The target was a 4Fe-4S ferredoxin iron-sulfur binding domain protein from Thermoprotei.

Target sequence: MEPRAEATRCVHCGFCEMVCPTYRLYRMRHYGPRGRLHIIANSDGLLSGEAYRSVMTCLACGACDTQCPAGIKIAEVIRGFKAELVKRALR

Starting antibody Fv, with VH and VL each numbered sequentially: VH: QVQLVQSGAEVKKPGSSVKVSCKASGYTFKNSSIHWVRQAPGQGLEWIGYIFPYFDHTEYNQKFKDKATITADESTNTAYMELSSLRSEDTAVYYCARERDALDYWGQGTLVTVSS VL: DIQMTQSPSTLSASVGDRVTITCSASSSIDYVHWYQQKPGKAPKLLIYTASRLASGVPARFSGSGSGTEFTLTISSLQPDDFATYYCHQDYSEPFTFGQGTKVEVK

Predicted complex (target, then binder):
Amino acid sequence: MEPRAEATRCVHCGFCEMVCPTYRLYRMRHYGPRGRLHIIANSDGLLSGEAYRSVMTCLACGACDTQCPAGIKIAEVIRGFKAELVKRALR
Amino acid sequence: QVQLVQSGAEVKKPGSSVKVSCKASGYTFKNSSIHWVRQAPGQGLEWIGYIFPYFDHTEYNQKFKDKATITADESTNTAYMELSSLRSEDTAVYYCARERDALDYWGQGTLVTVSS
Amino acid sequence: DIQMTQSPSTLSASVGDRVTITCSASSSIDYVHWYQQKPGKAPKLLIYTASRLASGVPARFSGSGSGTEFTLTISSLQPDDFATYYCHQDYSEPFTFGQGTKVEVK
């Protein structure tokens, strides 16, 4: 799957934030699934700073996948994007 | 077309309470949070809190935690905010707004006037 | 709490002018939105997530910025654009607004 195309399907409803462990702990968009999808959808290159931390702190627990009304497999999207970052670093 | 329609203006005495309603239409009510924002006369905007009806989840600005109670009724697609122990400083226009990344649709506002 | 500070507080401009309003956050954030409010009316969303144009908003409105500095730009001011503008962050609770910038006729 192409992570950016899949992330663009987000309807911005916030369902996923209500079940995300990192969002519930920090109450910050960067530590929630839709914030991570936003970063992925708008990325044209390498991540740095807070954007990188946002994506990399995802626990990959999959709780958000069960709540997404658009049917996005958010954990898979984030894993796919992390793999793209690794591929770019090895070039 | 998303629409939020609020209840009419209220004039209240100090110490009383008021319950403002916000009826939603044009979208699936339970699937988006409804935020409450106030604006005192001639002042800026201040966030009060929200409810996410699907989860029956509320969050409040600490400033309003003991002042406001936000609820929702899914059977009528209506959110409510009750303000208790009203004081003159609570005089403001109170807005409800739907959230999808930002507050994309707003109610028309409800003026609550507290005078003694 | 994240404070949002707008500059200027009041701006006098003429139809056709390029108008720029800035919003400074007290710490680095990413989720800033801009609203327009006319007297007696509810705020209207213009820009979300710093730079994305809301549906139905004219292309003369644009937003930019990251970190602590964000801008709203009106490329050619129209009569309908005389209003008060607010920035807003929903990055971290409690969510906060800037104090507003009134754009008025020169």

Every structure and binding effect described here was predicted by computation rather than measured.

## Variant 1

VH Tyr54Ile was combined with VL Tyr31Leu. Predicted binding seemed far weaker than for the baseline, the best design so far, which at this point was the starting Fv. VH Tyr54 had rested against target Phe15, and VL Tyr31 against target His38. Aliphatic side chains may have matched these rings poorly, but the variant could not be placed reliably on the target, so its contacts were unknown.

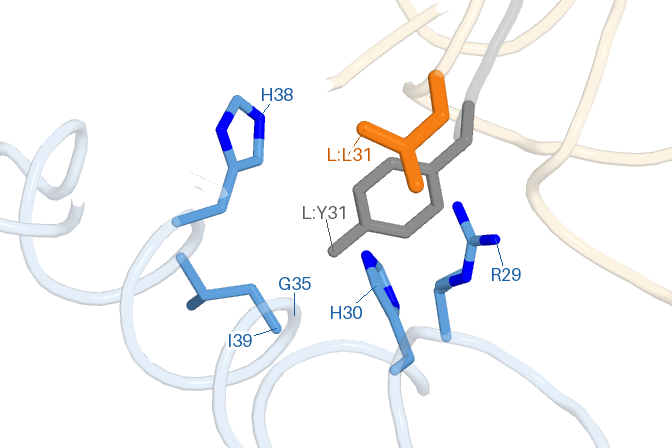
VL Tyr31Leu is shown near target Arg29, His30 and His38, with the old side chain gray, the new one orange and target residues blue. These views use one predicted model apiece and draw its polar contacts as dashes; a bond that most other predictions lack is treated as absent in the text.

## Variant 2

The substitutions were VH Tyr50Trp, VL Tyr31Phe and VL Ser92Leu. Had they been adopted, the target would be expected to be held much more weakly. In the baseline, VH Tyr50 hydrogen-bonded to target Arg27, while VL Tyr31 and VL Ser92 touched target His38 and Met28, respectively. All three positions lost a hydroxyl, but no dependable model emerged to show which mattered.

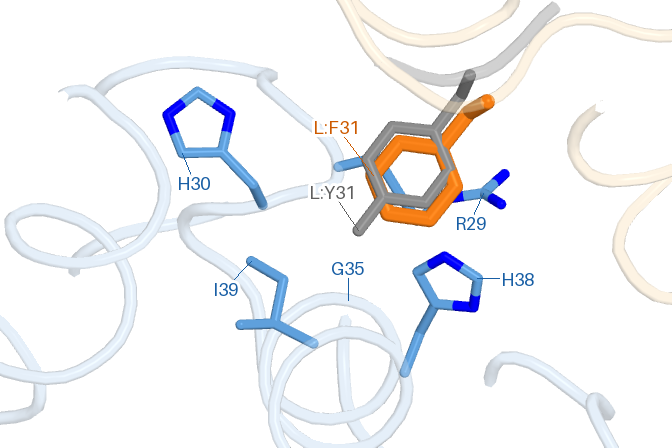
VL Tyr31Phe is shown near target Arg29, His30 and His38.

## Variant 3

VH Ser33Tyr was paired with VL Glu93Tyr. The predicted strength of binding grew, and this variant became the baseline. VH Ser33, in CDR-H1, had made no lasting contact. The longer tyrosine reached target Gly14 and Met18 and hydrogen-bonded to Glu17. In CDR-L3, VL Tyr93 gave up the glutamate's salt bridge to target Arg27 but still lay against that residue and added a hydrogen bond to target Tyr23. Together, the new contacts apparently outweighed the losses, which included a salt bridge from VH Asp101 to target Arg29.

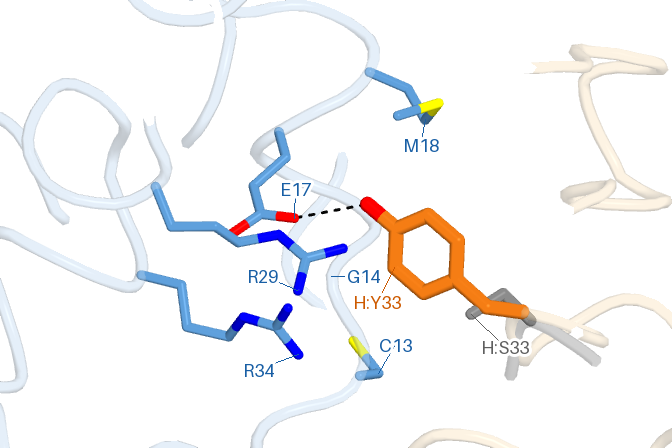
VH Ser33Tyr is shown with target Gly14, Glu17 and Met18.

## Variant 4

Two neighbors in CDR-H3 were changed, VH Arg100Tyr and VH Asp101Ala. The variant showed improved predicted binding, and both were carried forward. VH Arg100 had touched only target Cys13, whereas the tyrosine covered Val11, Cys13 and Phe15, a nonpolar patch suited to a ring. VH Ala101 lost the aspartate's side-chain hydrogen bond to target His12 but kept the backbone one and gained a backbone hydrogen bond to target Arg34. VL Tyr31 and VL Thr49 also engaged target His12, the former through a hydrogen bond, perhaps because alanine left more room.

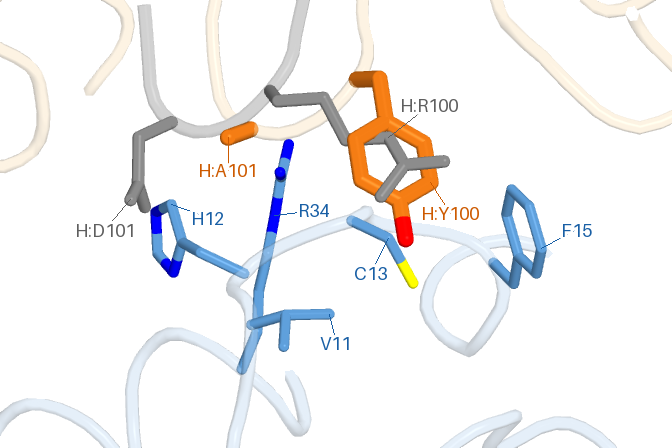
VH Arg100Tyr and VH Asp101Ala are shown with target Val11, His12, Cys13, Phe15 and Arg34.

## Variant 5

This variant carried VH Glu59Gln, VL Asp90Thr and VL Tyr91Asn. Its computed binding strength appeared far below the baseline's. Salt bridges from VH Glu59 to target Arg27 and from VL Asp90 to target Arg29 gave way to neutral hydrogen bonds. VL Asn91 kept a backbone hydrogen bond to target Arg29 but lost the ring's packing against Met28 and His30. The lost charges and the lost packing could each have contributed.

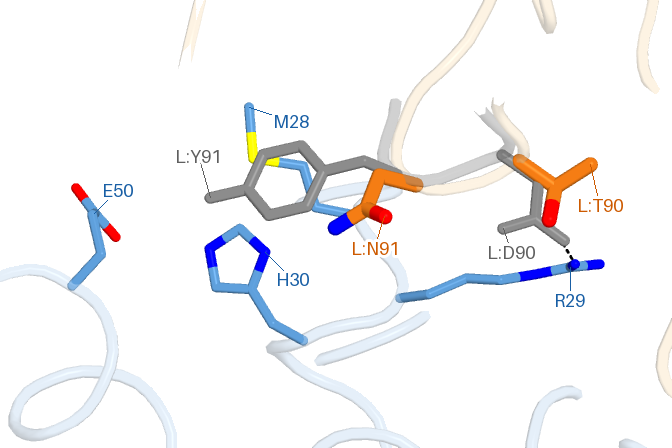
VL Tyr91Asn and VL Asp90Thr are shown with target Met28, Arg29 and His30.

## Variant 6

The substitutions were VH Tyr33Arg, VH Tyr50Phe and VL Thr49Gln. With them, the target was predicted to be held about equally tightly, and the baseline was retained. VH Arg33 lost the packing on target Met18 but formed a salt bridge with Glu17 and a hydrogen bond to the Gly14 backbone. It also approached target Arg34, a like charge. VH Phe50 could not keep the tyrosine's hydrogen bond, by then directed to target Tyr23, while VL Gln49 added one to target His12. Gains and losses may have cancelled.

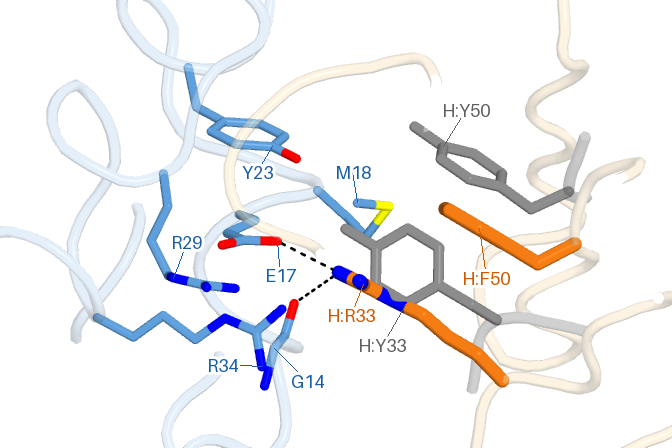
VH Tyr33Arg and VH Tyr50Phe are shown with target Gly14, Glu17, Tyr23 and Arg34.

## Variant 7

VH Phe55Arg, VH Tyr100Asn and VH Ala101Arg were combined with VL Asp90Ser. The modelled strength of binding shrank sharply. VH Phe55 had covered target Met18 and Val19, but arginine only grazed Val19. VH Asn100 likewise just brushed the patch that tyrosine had covered. VH Arg101 stayed on target His12 but lost the backbone hydrogen bond to Arg34, and VL Ser90 could not form the salt bridge to target Arg29. Polar side chains probably suited the nonpolar patches poorly, though their effect could not be separated from the lost salt bridge.

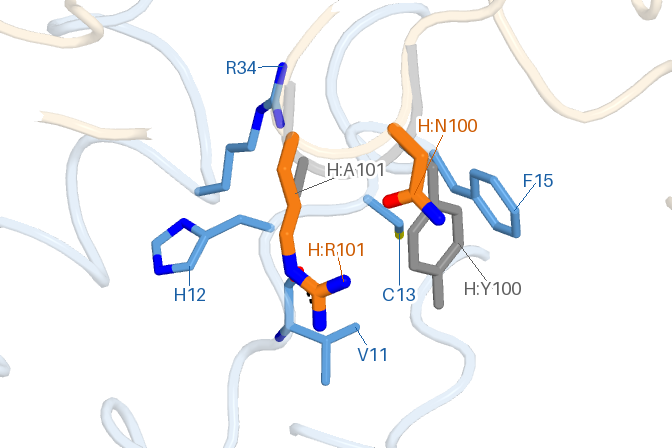
VH Ala101Arg and VH Tyr100Asn are shown with target Val11, His12, Cys13, Phe15 and Arg34.

## Variant 8

The substitutions were VL Tyr31Leu, VL Asp90Ser and VL Ser92Glu. The variant showed greatly reduced predicted binding, and the Fv shifted on the target. VL Leu31 lay against target Met18, having left His12 and His38. VL Ser90 lost target Arg29 and scarcely reached Met18, while VL Glu92 lost the contact with target Met28. The shift suggested that some of the original side chains had helped to orient the Fv.

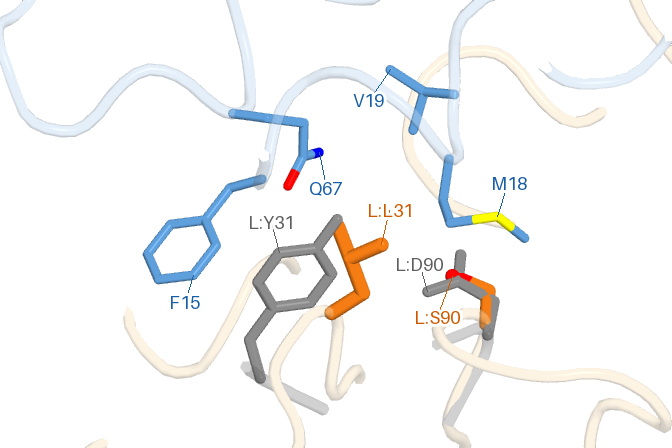
VL Tyr31Leu and VL Asp90Ser are shown near target Phe15, Met18 and Val19, with the baseline Fv superimposed on the variant's pose.

## Variant 9

This variant carried VH Asn31Tyr, VH His57Tyr and VL Phe95Tyr. Predicted binding seemed stronger than for the baseline, which it replaced. In CDR-H2, VH Tyr57 kept the histidine's contact with target Met18 and extended to Arg24. VL Tyr95 still packed against target Arg29, and its hydroxyl added a hydrogen bond. VH Tyr31 made less contact with target Phe15 than asparagine had, so the other two offered the likelier explanation, although none was tested alone.

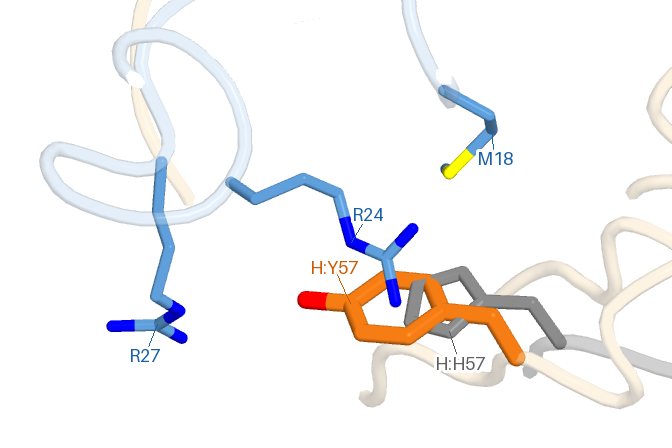
VH His57Tyr is shown with target Met18, Arg24 and Arg27.

## Variant 10

The substitutions were VH Tyr31Ile, VH Tyr33Ile, VH Tyr50Trp and VL Tyr91Leu. Adopting them was expected to loosen the hold on the target greatly. They removed the hydroxyls through which VH Tyr33 and VH Tyr50 had bonded to target Glu17 and Tyr23, along with the VL ring covering target Met28 and His30. The modelled complex was too uncertain to identify the cause.

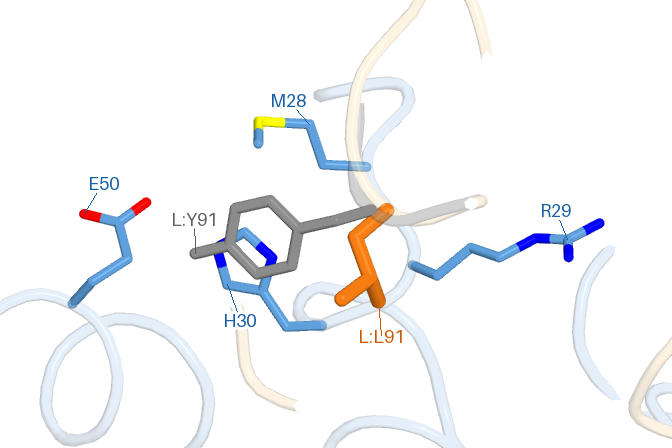
VL Tyr91Leu is shown near target Met28, Arg29 and His30, with the variant superimposed on the baseline's pose.

## Variant 11

VL Thr49Gln was paired with VL Asp90Gln. The predicted strength of binding fell steeply. VL Gln49 again added a hydrogen bond to target His12, although VL Tyr31 lost its own. VL Gln90 hardly reached target Arg29, and the salt bridge was gone. Because VL Thr49Gln had been tolerated in variant 6, albeit with different partners, the loss of the aspartate was the more probable cause.

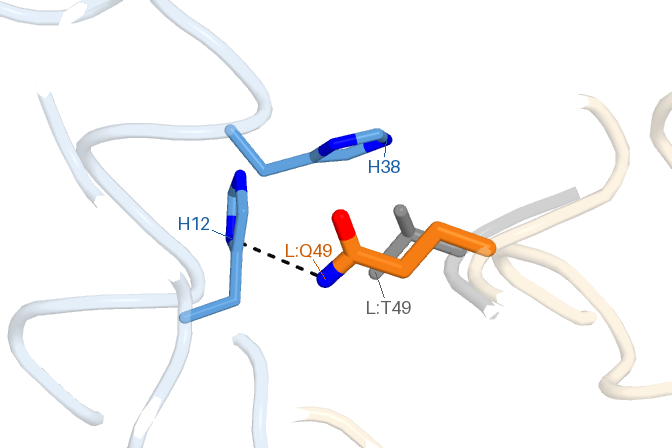
VL Thr49Gln is shown with target His12 and His38.

## Variant 12

VH Tyr50Asp was combined with VL Tyr31Asp, VL Tyr91Phe and VL Tyr93Phe. The variant showed much weaker computed binding. The aspartates removed rings that had packed against target Met18, His12 and His38 and hydrogen-bonded to Tyr23 and His12. The phenylalanines were milder changes, preserving the rings that had faced target Arg27, Met28 and His30. Without a trustworthy structure, the effects could not be separated.

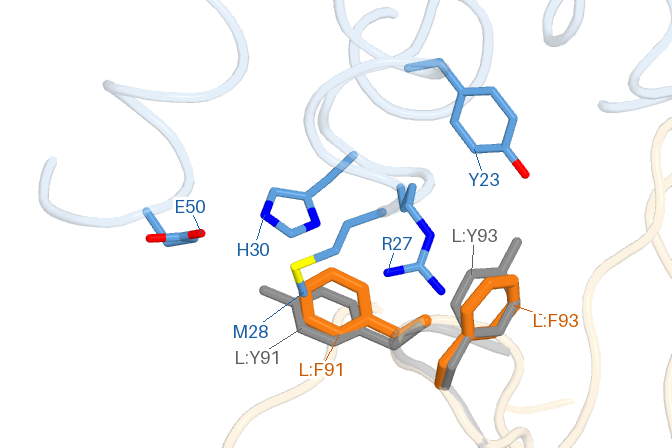
VL Tyr91Phe and VL Tyr93Phe are shown near target Tyr23, Arg27, Met28 and His30, with the variant superimposed on the baseline's pose.

## Variant 13

The substitutions were VH Phe52Ile, VH Phe55Tyr, VL Ile29Val and VL Leu53Arg. Modelled binding strength appeared higher than the baseline's, and all four were carried forward. VH Ile52 and VH Tyr55 both stayed against target Met18, although the latter lost Val19. Neither VL position made steady contact before or after. These contacts did not explain the gain. It may have been indirect, since VH Tyr33 exchanged target Met18 for Gly14 and a hydrogen bond to Tyr23, and VH Glu99 no longer lay close to the like-charged target Glu17.

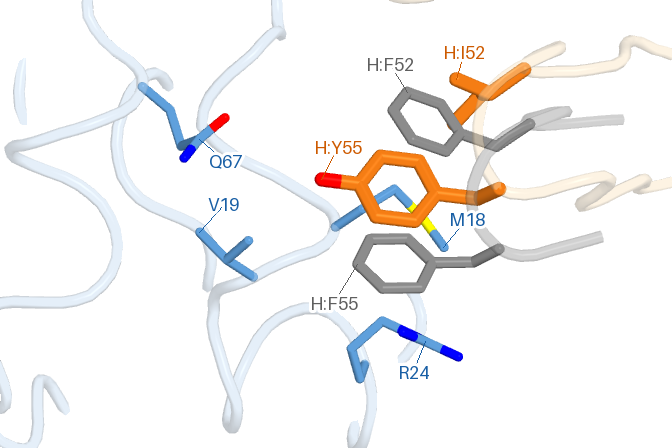
VH Phe55Tyr and VH Phe52Ile are shown with target Met18, Val19 and Arg24.

## Variant 14

This variant carried VH Tyr50Ser, VH Tyr100Met, VL Tyr31Arg and VL Asp90Ser. With these, the target was predicted to be held far more weakly. The three tyrosines had engaged target Tyr23, the patch around Cys13, and His12 and His38, respectively, while the aspartate had paired with target Arg29. No reliable arrangement was found, so methionine's own fit to the nonpolar patch remained unknown.

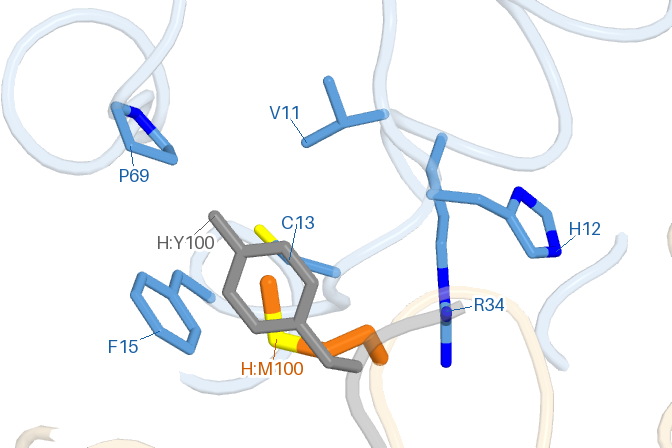
VH Tyr100Met is shown near target Val11, Cys13 and Phe15, with the variant superimposed on the baseline's pose.

## Variant 15

VH Tyr33Val was paired with VL Thr49Ile. The computed strength of binding dropped markedly. VH Tyr33 had touched target Gly14 and hydrogen-bonded to Glu17 and Tyr23, and the short, nonpolar valine kept none of these contacts. VL Ile49 packed against target His12 as threonine had, but VL Tyr31 and VL Tyr48 lost touch with that histidine. Either substitution could therefore have contributed.

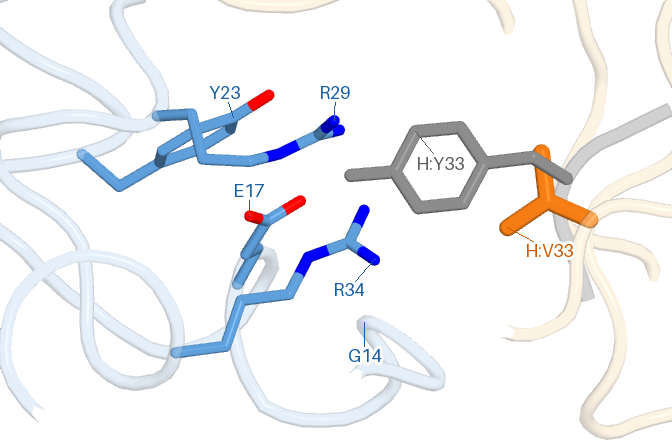
VH Tyr33Val is shown with target Gly14, Glu17 and Tyr23.

## Variant 16

VH Ala102Tyr was paired with VL Arg52Val. The variant showed severely reduced predicted binding. VH Ala102 had only skimmed target His12, and VL Arg52, in CDR-L2, had hydrogen-bonded to the backbone of target Cys10. A valine side chain cannot make that bond, and tyrosine may have crowded the histidine, but the model was too uncertain to confirm either explanation.

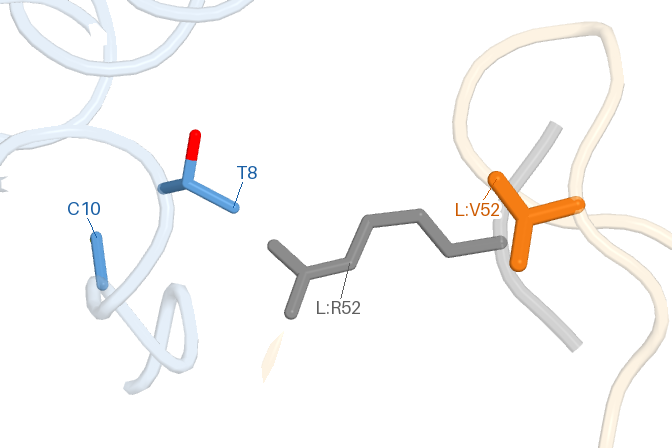
VL Arg52Val is shown near target Thr8 and Cys10.

## Variant 17

The substitutions were VH Tyr50Lys, VH Glu59Met and VL Tyr31Phe. Predicted binding seemed much weaker than for the baseline. They removed the groups that had hydrogen-bonded to target Tyr23 and His12 and formed the salt bridge to Arg27. Lysine may also have been unwelcome near the target's arginines, though no credible complex was obtained to show this.

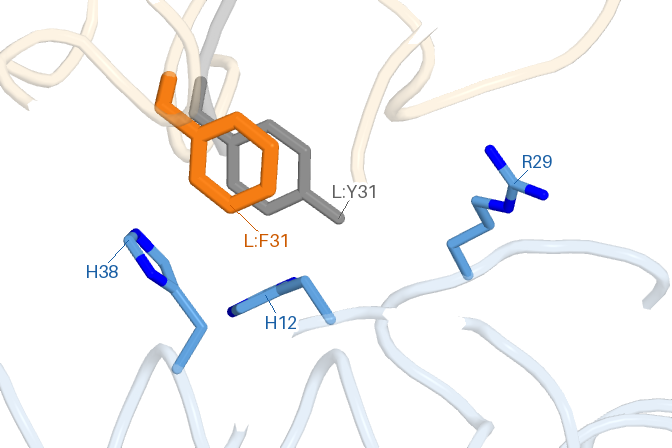
VL Tyr31Phe is shown near target His12, Arg29 and His38.

## The resulting design

Variant 13, which included the substitutions of variants 3, 4 and 9, was the best overall. It was predicted to bind far more strongly than the starting Fv, and its interface was modelled with confidence.

Final sequence: VH: QVQLVQSGAEVKKPGSSVKVSCKASGYTFKYSYIHWVRQAPGQGLEWIGYIIPYYDYTEYNQKFKDKATITADESTNTAYMELSSLRSEDTAVYYCAREYAALDYWGQGTLVTVSS VL: DIQMTQSPSTLSASVGDRVTITCSASSSVDYVHWYQQKPGKAPKLLIYTASRRASGVPARFSGSGSGTEFTLTISSLQPDDFATYYCHQDYSYPYTFGQGTKVEVK

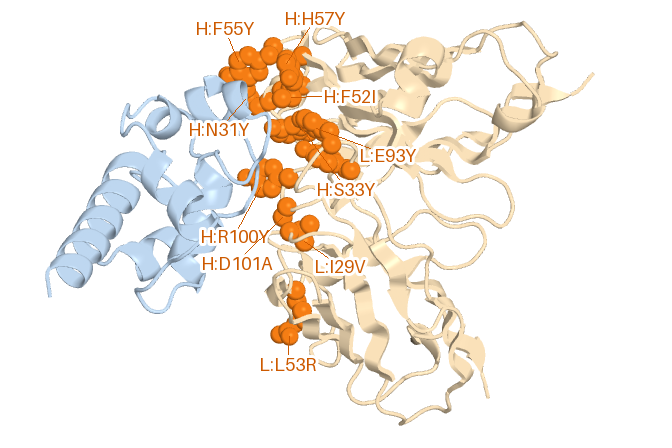
The whole final complex is shown with the target pale blue, the Fv pale orange and side chains that differ from the start as orange spheres.

## What the predictions favored

Substitutions were always made in groups, so preferences at single positions remained inferences. The predictions favored acidic partners for the target's arginines: VH Glu59 for Arg27, VL Asp90 for Arg29, and the never-varied VH Glu99 for Arg29 and Arg34. Every variant that neutralized VL Asp90 or VH Glu59 had much weaker predicted binding, whereas the acids at VL 93 and VH 101 were dispensable.

They also favored tyrosine where the target offered both a packing surface and a hydrogen-bond partner. VL Tyr31 served target His12 and His38, VL Tyr95 served target Arg29, and VH Tyr33 served target Gly14, Glu17 and Tyr23. VH 33 seemed to need reach and a hydrogen-bond donor, since arginine was tolerated in one combination. At VH 50, phenylalanine was the only replacement not accompanied by a large predicted loss.

Nonpolar target surfaces were best matched by rings or hydrophobic side chains: VH Tyr100 on Val11, Cys13 and Phe15; VH Ile52, Tyr55 and Tyr57 on Met18; and VL Tyr91 on Met28 and His30. The predictions argued against replacing VL Tyr31 or VL Tyr91, putting short or aliphatic residues at VH 33, trading the rings at VH 55 and VH 100 for arginine or asparagine, and adding bulk at VH 101 or VH 102 beside target His12.